Designing an antibody against a bacterial DUF433 domain-containing protein

Target, a bacterial DUF433 domain-containing protein: MTLLDRITVNPLQCGGRPCIRGMRIRVSDVLDLLGAGVEVDEILSDYPDLEREDIHAALLWASRYVNHPRLSA

Starting antibody Fv, numbered sequentially along each chain: VH: QVQLVQSGAEVKKPGASVKVSCKAFGYTYTFYLLHWVRQAPGQGLEWVGWILFSNEITKYAQKFQGRVTMTRDTSISTAYMELSRLRSDDTAVYYCARQEPVGYVKYLSVWGQGTMVTVSS VL: DIQMTQSPSSVSASVGDRVTIACRASQDIGKRLNWYQQRPGKAPQLLIYAADILQSGVPSRFSGSGSGTDFTLTINSLQPEDFATYYCQQNYGGRWTFGGGTKLEIK

Folding the sequences together gives this model.
């Protein structure tokens, strides 16, 4: 199993947005918390069903997403 | 510069609810934590909780869990704190304050002017 | 939750004096400690973050020190505008807490 297997995309869940292991927690929720300065250990304490590997998976998924050529402006 | 402007003073009876607003000016970035801190007359500062403005994720002090709800409206850059089942010891000035975006060094850099909430019979 | 104990609760001093204010955490918080100044009728303002780093625009007569559980705020050569209440605040835990405050009165 790869780290990215932790990221799920289901059209019937989260509006089809990438989520953590079928949970209602989106990749973007994790990124927004990190970007706002919430530390990894605090996130894990607040969301006990999350695992540290889920944080790494969200970051890796986002890294691959931004590597696709897209318009920026 | 960034300013936080809060709604006006409120007088409430025990058992009621109050909703305080906090409007941000001069900054439209939504990836920040907005904190609420209260201060009873003649007393110290007490942290109530925070809301992540971009997506409405919240965290509350244990003492307020179940009575406080924080929300926001991104279209008008406004955050709200609602406190229910008010008691006389909820009488305080309620401040909103923005956490500095550099996350590993956490402090409250911009404060609203405060909103006095008085709970009396 | 992490308890923050400030002492003294109040202090009277004269212009030009050196004042120290203590803050103690109920557990080791490293340097995750801020100091705020609140003038009467005003919102608090940040003075010091990370225990010993002055916020931009804060006069050099203010200094902070400490790590772990014991912290101090020092004001050298006290000025009339320093009449205020001072609060420490920890940001180590996921739920923030403030000290009880120290009211500084100028004689």
């Amino acid at each position: 199993m790869t780290l990215l297997d932790r990221i799920t995309v289901n059209p019937l869940q989260c509006g089809g947005r990438p989520c953590i292991r079928g949970m209602r927690i989106r990749v973007s929720d994790v990124l927004d918390l990190l970007g706002a300065g919430v530390e990894v250990d605090e996130i894990l304490s607040d969301y006990p069903d999350l695992e540290r590997e889920d944080i790494h998976a969200a970051l890796l998924w986002a890294s691959r997403y931004v590597n696709h050529p897209r318009l920026s402006a | 510069q960034v300013q936080l402007v809060q709604s006006g003073a409120e007088v409430k009876k025990p058992g009621a609810s109050v909703k305080v607003s906090c409007k941000a000016f001069g900054y439209t970035y939504t990836f920040y934590l907005l904190h609420w801190v209260r201060q009873a007359p003649g007393q110290g500062l007490e942290w109530v909780g925070w809301i992540l403005f971009s997506n409405e994720i919240t965290k509350y002090a244990q003492k307020f869990q179940g009575r406080v709800t924080m929300t926001r409206d991104t279209s008008i850059s406004t955050a709200y704190m609602e406190l229910s089942r008010l008691r006389s010891d909820d009488t305080a000035v309620y401040y909103c304050a923005r956490q500095e975006p550099v996350g590993y060094v956490k402090y409250l850099s911009v404060w609203g002017q405060g909103t006095m909430v008085t709970v009396s019979s | 939750d992490i308890q923050m104990t400030q002492s003294p609760s109040s202090v009277s001093a004269s212009v030009g004096d050196r004042v120290t204010i203590a803050c103690r955490a109920s557990q080791d918080i490293g340097k995750r400690l801020n100091w705020y100044q609140q003038r009467p009728g005003k919102a608090p303002q940040l003075l010091i973050y990370a225990a010993d780093i002055l916020q931009s625009g804060v006069p050099s007569r203010f200094s902070g020190s400490g790590s772990g559980t014991d912290f101090t705020l020092t004001i050298n050569s006290l000025q009339p505008e320093d009449f205020a209440t001072y609060y420490c605040q920890q940001n180590y835990g996921g739920r923030w807490t403030f000290g009880g405050g120290t009211k500084l009165e100028i004689k």

Every structure and every change in binding described here is predicted, not measured.

1. When it comes to heavy-chain N55D/K59E, predicted binding gets far worse. In the starting design, heavy-chain N55 hydrogen-bonds to target D29, while heavy-chain K59 forms salt bridges with target E42 and D46. The mutant cannot be placed reliably on the target. Both mutations put a carboxylate where it would face acidic residues, so repulsion is the likely cause, though their effects cannot be separated. The starting design remains the incumbent, the best so far.

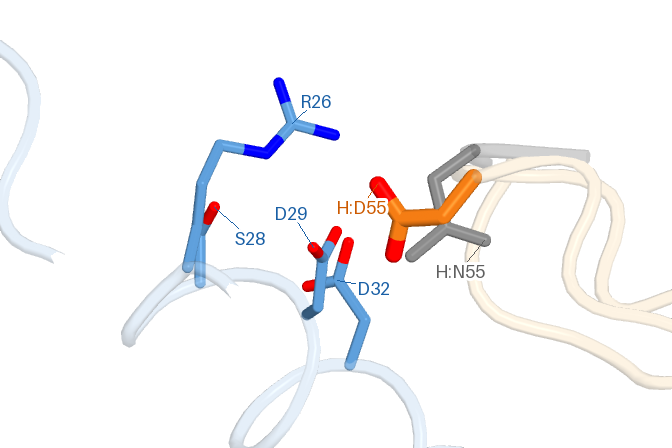
Heavy-chain N55D overlaid on the earlier pose, with the old side chain in gray, the new one in orange and target R26, S28, D29 and D32 in blue. Here and below, any dashes link polar atoms that lie close in one sampled model; the text follows the consensus of the predictions, so the two can differ.

2. Relative to the incumbent, heavy-chain L33K/K106Y greatly weakens the predicted association. Heavy-chain L33 normally rests against target A36 and V38, and heavy-chain K106 lies along target E39 while pairing with E42. No dependable complex emerges for the mutant. It plausibly suffers from bringing a charge to a nonpolar patch, from removing one beside the acids, or from both. The pair is dropped.

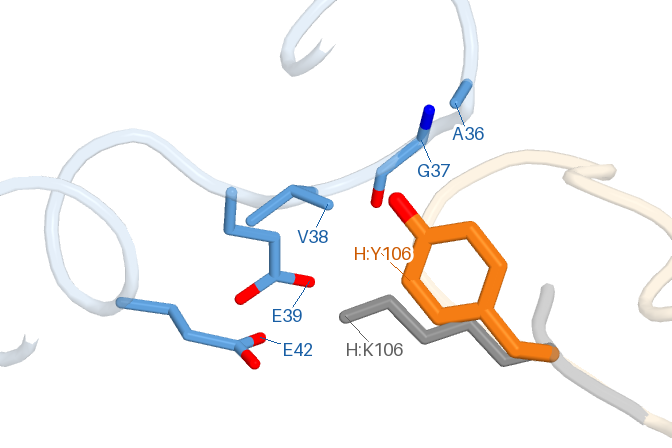
Heavy-chain K106Y overlaid on the earlier pose, near target A36, G37, V38, E39 and E42.

3. Applied to the incumbent, heavy-chain G103V is roughly neutral for predicted binding. The glycine only grazes target G37, and the valine makes no lasting contact. Added nonpolar surface generally helps when it has something to pack against, and here it seems to find nothing. The glycine stays.

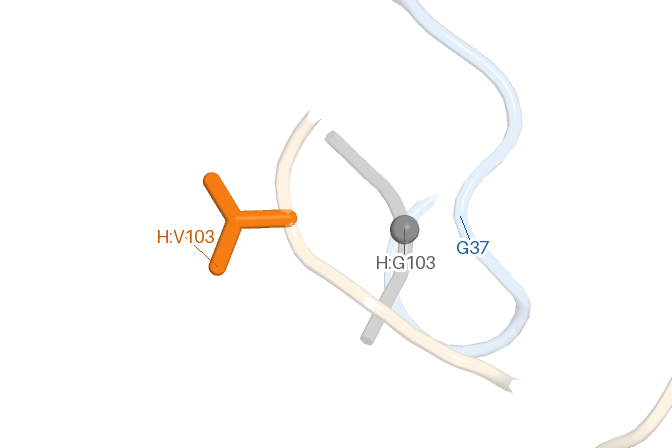
Heavy-chain G103V, shown with target G37.

4. For the binder carrying heavy-chain F31N, the modelled association is favored over that of the incumbent. The phenylalanine simply leans on target D32. The asparagine keeps that contact and adds a hydrogen bond to the D32 backbone, and elsewhere heavy-chain K106 gains a salt bridge with target E39. An amide offers hydrogen bonding that a phenyl ring lacks, which may explain the gain. F31N is carried forward.

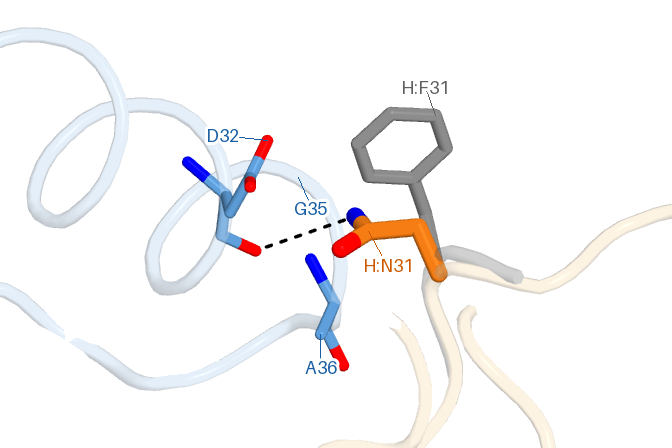
Heavy-chain F31N beside target D32, G35 and A36.

5. With heavy-chain K106R and light-chain R32Y, predicted binding stays about where it was. In the incumbent, heavy-chain K106 bonds to the backbone of target G37 and pairs with E39, whereas the new arginine pairs with target E42. Light-chain position 32 trades its salt bridge to target E39 for a hydrogen bond. Heavy-chain S54 and Q99 gain hydrogen bonds to target D32 and the A36 backbone, respectively, while heavy-chain N31 loses its backbone bond. The gains and losses appear to cancel, and neither mutation is kept.

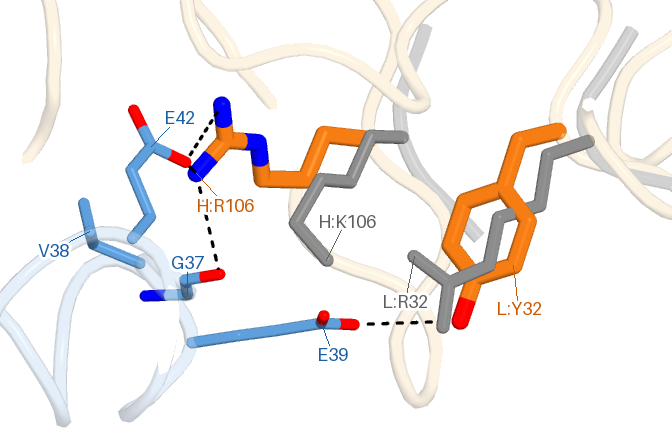
Heavy-chain K106R and light-chain R32Y, with target G37, V38, E39 and E42.

6. Compared with the incumbent, heavy-chain W50H/K106Y together with light-chain G94K sharply weakens the computed association. Beforehand, heavy-chain W50 packs against target V38, heavy-chain K106 engages target G37 and E39, and light-chain G94 just brushes target E42. The mutant has no trustworthy placement to compare. K106Y again appears in a large loss, hinting that the positive charge matters, but it has company both times, and shrinking the tryptophan could also be costly. The incumbent stands.

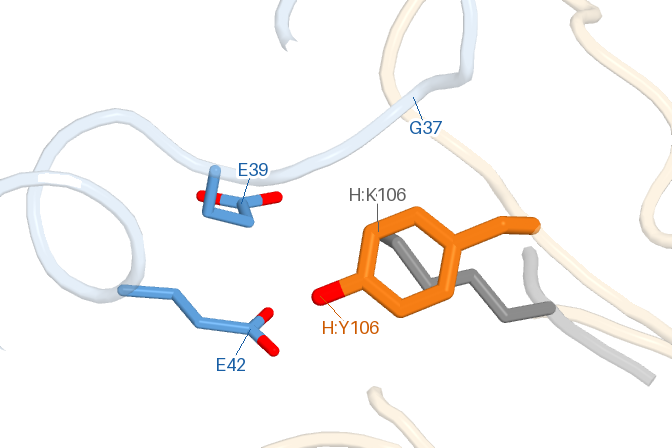
Heavy-chain K106Y, with target G37, E39 and E42.

7. Introduced into the incumbent, heavy-chain Y32F/K59E strongly disfavors predicted binding. Heavy-chain Y32 has only a glancing contact with target A36, whereas heavy-chain K59 bridges target E42 and D46. How the mutant would sit is unresolved. As in step 1, reversing the charge that faces those acids is the natural suspect, since it turns attraction into repulsion. Both mutations are discarded.

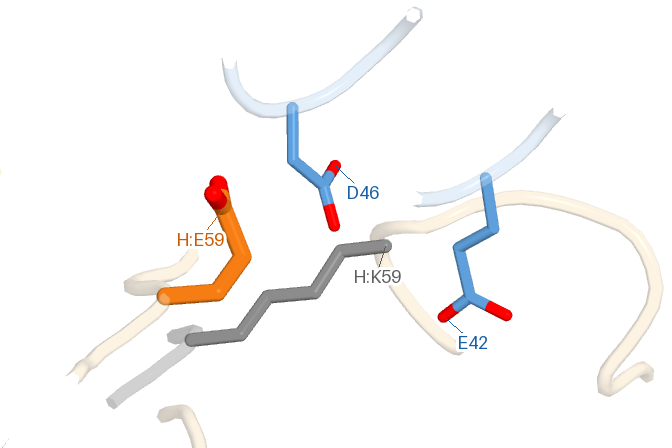
Heavy-chain K59E, with target E42 and D46.

8. For the binder carrying heavy-chain N31Y/L52H, the predicted association is heavily disfavored relative to the incumbent. The mutations replace an asparagine that bonds to the backbone of target D32 and a leucine that fits against target D32 and L33. No reliable binding mode is found afterwards. The tyrosine may be too bulky, or the histidine too polar for the leucine's place, and this step cannot tell which. Neither is retained.

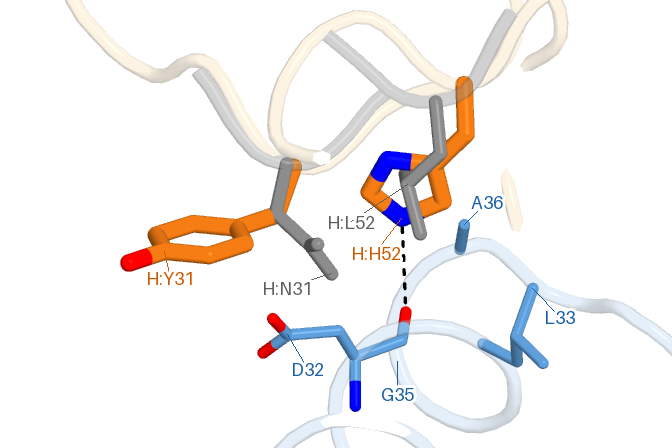
Heavy-chain N31Y/L52H, with target D32, L33, G35 and A36.

9. Now, when it comes to heavy-chain V105K with light-chain G93L, predicted binding gets better. Heavy-chain position 105 makes no persistent target contact before or after. At light-chain position 93, the leucine packs against target D41 and E42, which the glycine does not reach, although heavy-chain K106 loses its salt bridge to target E39. Even acidic residues have methylene groups to pack against, so the leucine offers the visible explanation, but the added lysine could help through longer-range attraction. Both mutations enter the incumbent.

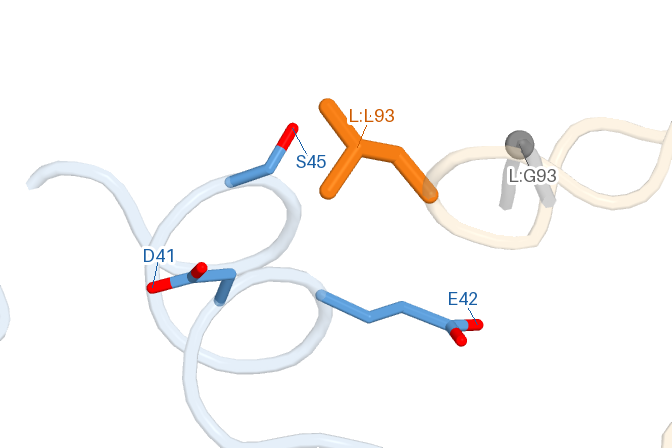
Light-chain G93L beside target D41, E42 and S45.

10. Relative to the incumbent, light-chain R32I/L93D/G94L greatly weakens the modelled association. Before the change, light-chain R32 pairs with target E39, light-chain L93 lies against target D41 and E42, and light-chain G94 skims target E42. The mutant yields no credible complex. Losing a salt bridge and placing an aspartate among acids are both likely penalties, and the leucine at position 94 may add crowding. The incumbent is unchanged.

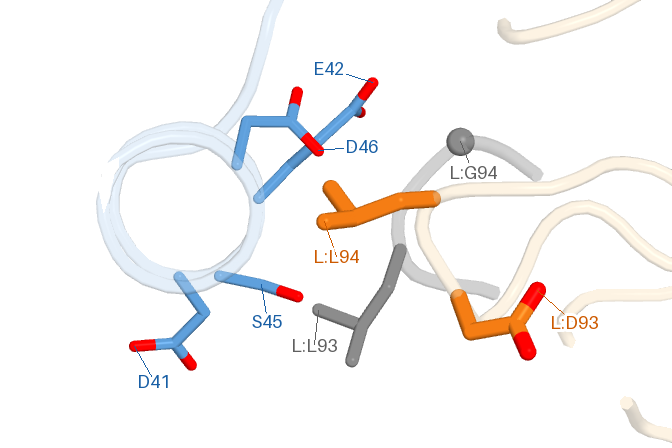
Light-chain L93D/G94L overlaid on the earlier pose, near target D41, E42, S45 and D46.

11. Applied to the incumbent, heavy-chain P101F with light-chain R32K favors predicted binding. The proline only skirts target G35, A36 and G37, whereas the phenylalanine packs against A36 and G37, small residues that leave room for a flat ring. The light-chain lysine preserves the salt bridge to target E39. Heavy-chain Y104 now packs against that glutamate, and heavy-chain K106 regains its salt bridge there while losing its packing and its bond to target G37. Light-chain L93 also slips off target E42. The ring is a plausible source of the gain, though it is not tested alone, and both mutations are kept.

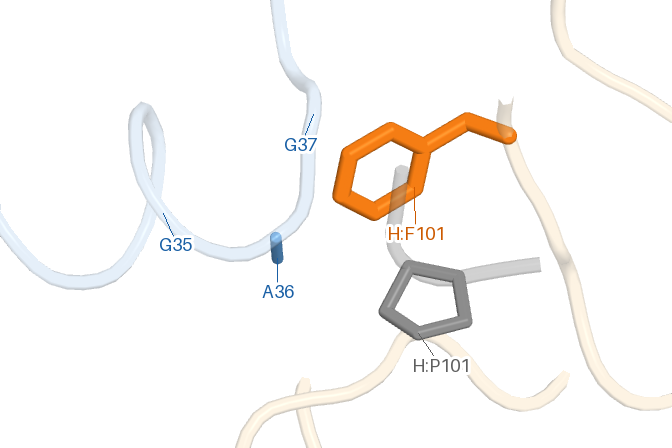
Heavy-chain P101F, with the old binder overlaid on the new pose, near target G35, A36 and G37.

12. For the binder carrying heavy-chain N31H/F101I and light-chain K32H, the computed association is disfavored relative to the incumbent. Heavy-chain H31 keeps the bond to the target D32 backbone and extends its packing to G35 and A36, and heavy-chain L52 also reaches target A36. However, heavy-chain I101 scarcely meets the target, light-chain H32 loses the salt bridge to target E39, and heavy-chain Y104 leaves that residue too. These losses seem to outweigh the new packing, and the set is dropped.

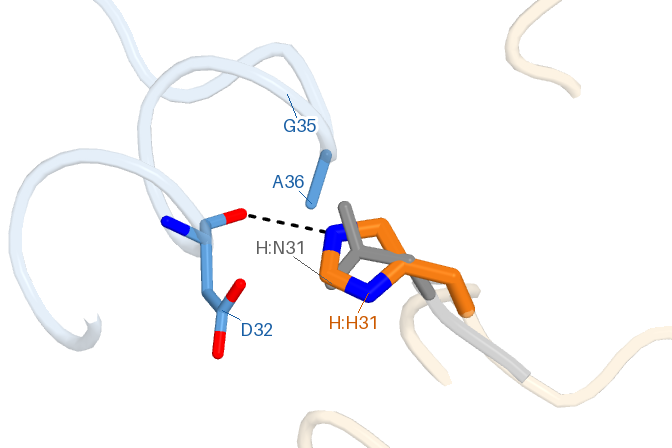
Heavy-chain N31H, with target D32, G35 and A36.

13. With heavy-chain Y104E, predicted binding gets worse. The tyrosine rests on target E39, while the glutamate holds no stable contact. Heavy-chain K106 recovers its hydrogen bond to the target G37 backbone, evidently without making up the difference. Lost packing and a negative charge near an acidic surface are both reasonable explanations. The incumbent keeps its tyrosine.

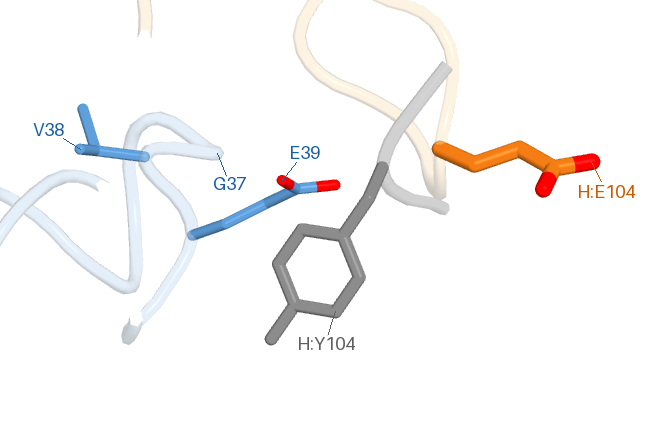
Heavy-chain Y104E, with target G37, V38 and E39.

14. Relative to the incumbent, heavy-chain S54R/Y104E/Y107W strengthens the predicted association. The serine hardly reaches target D32, but the arginine packs against it and forms a salt bridge. Heavy-chain E104 now lies against target E39 despite their like charges, and heavy-chain position 107 has no lasting target contact with either ring. Heavy-chain L33 gains packing against target V38, and heavy-chain K106 bonds to the target G37 backbone. Since Y104E alone is unfavorable, its partners probably compensate for it, with the arginine the clearest candidate. The whole set is carried forward, which shows how a doubtful mutation can travel with a favorable combination.

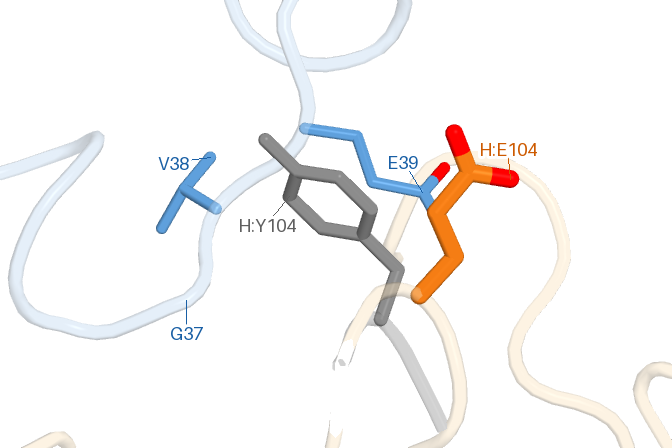
Heavy-chain Y104E, shown near target G37, V38 and E39.

15. Applied to the incumbent, heavy-chain L52V disfavors predicted binding. The leucine packs against target D32 and L33, while the valine manages only a faint contact with target L33. Both side chains are nonpolar, so this single mutation points to reach and shape as the requirement. The leucine stays.

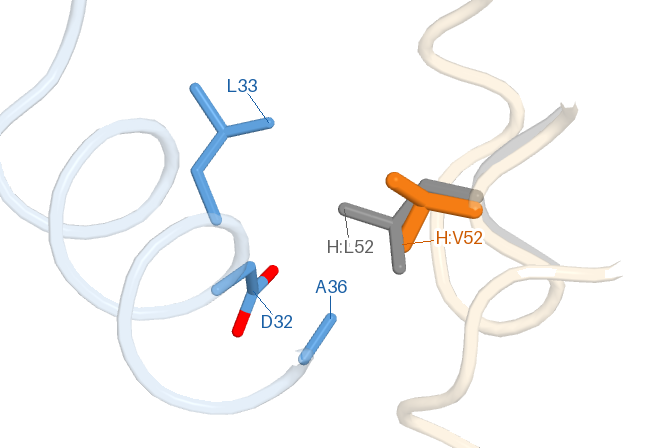
Heavy-chain L52V, with target D32, L33 and A36.

16. For the binder carrying heavy-chain Y32F, the predicted association is about on par with that of the incumbent. Either ring merely brushes target A36, so the hydroxyl appears to contribute little. Although the background has changed, this supports the inference that heavy-chain K59E drives the loss in step 7. The mutation is not adopted.

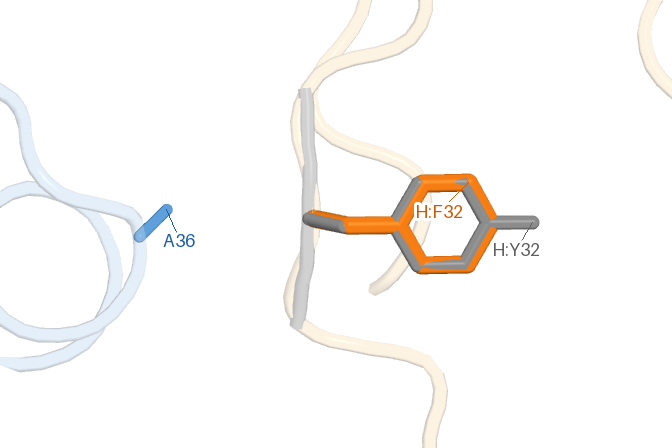
Heavy-chain Y32F, with target A36.

The best design overall is the incumbent from step 14, carrying heavy-chain F31N/S54R/P101F/Y104E/V105K/Y107W and light-chain R32K/G93L. It is predicted to bind far better than the starting design, and its interface is modelled with confidence.

Final sequence: VH: QVQLVQSGAEVKKPGASVKVSCKAFGYTYTNYLLHWVRQAPGQGLEWVGWILFRNEITKYAQKFQGRVTMTRDTSISTAYMELSRLRSDDTAVYYCARQEFVGEKKWLSVWGQGTMVTVSS VL: DIQMTQSPSSVSASVGDRVTIACRASQDIGKKLNWYQQRPGKAPQLLIYAADILQSGVPSRFSGSGSGTDFTLTINSLQPEDFATYYCQQNYLGRWTFGGGTKLEIK

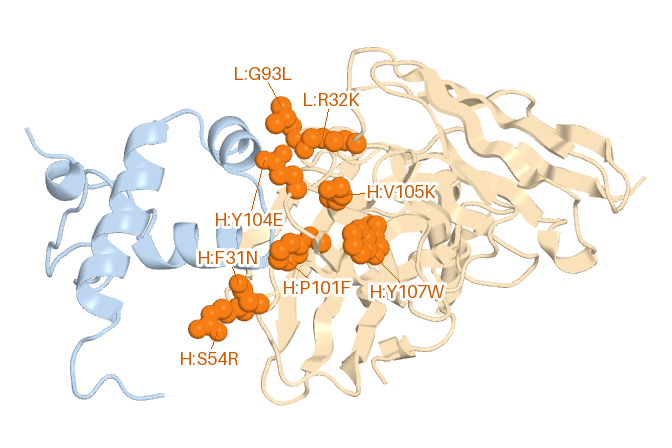
The whole final complex, with the target in pale blue, the binder in pale orange and the side chains that differ from the start as orange spheres.

Against this target, the predictions favor positive side chains facing the acidic residues: heavy-chain R54 at target D32, heavy-chain K59 at target E42 and D46, and heavy-chain K106 and light-chain K32 at target E39. Small hydrogen-bonding side chains support them, with heavy-chain N31 and N55 both engaging target D32.

They also favor nonpolar side chains long enough to reach the surface between and around those charges. Heavy-chain L52 and I57 cover target L33, heavy-chain L33 meets target A36 and V38, the ring of heavy-chain F101 lies over target A36 and G37, and light-chain L93 rests on target D41.

The predictions argue against shortening heavy-chain L52 and against placing new acids opposite the target's own. The evidence on acids is direct at heavy-chain position 104, even though the best design carries that glutamate, and comes from combined mutations at heavy-chain positions 55 and 59 and light-chain position 93. Combinations that remove positive charge near target E39 are also generally disfavored, although one that keeps a hydrogen bond there through a light-chain tyrosine is tolerated.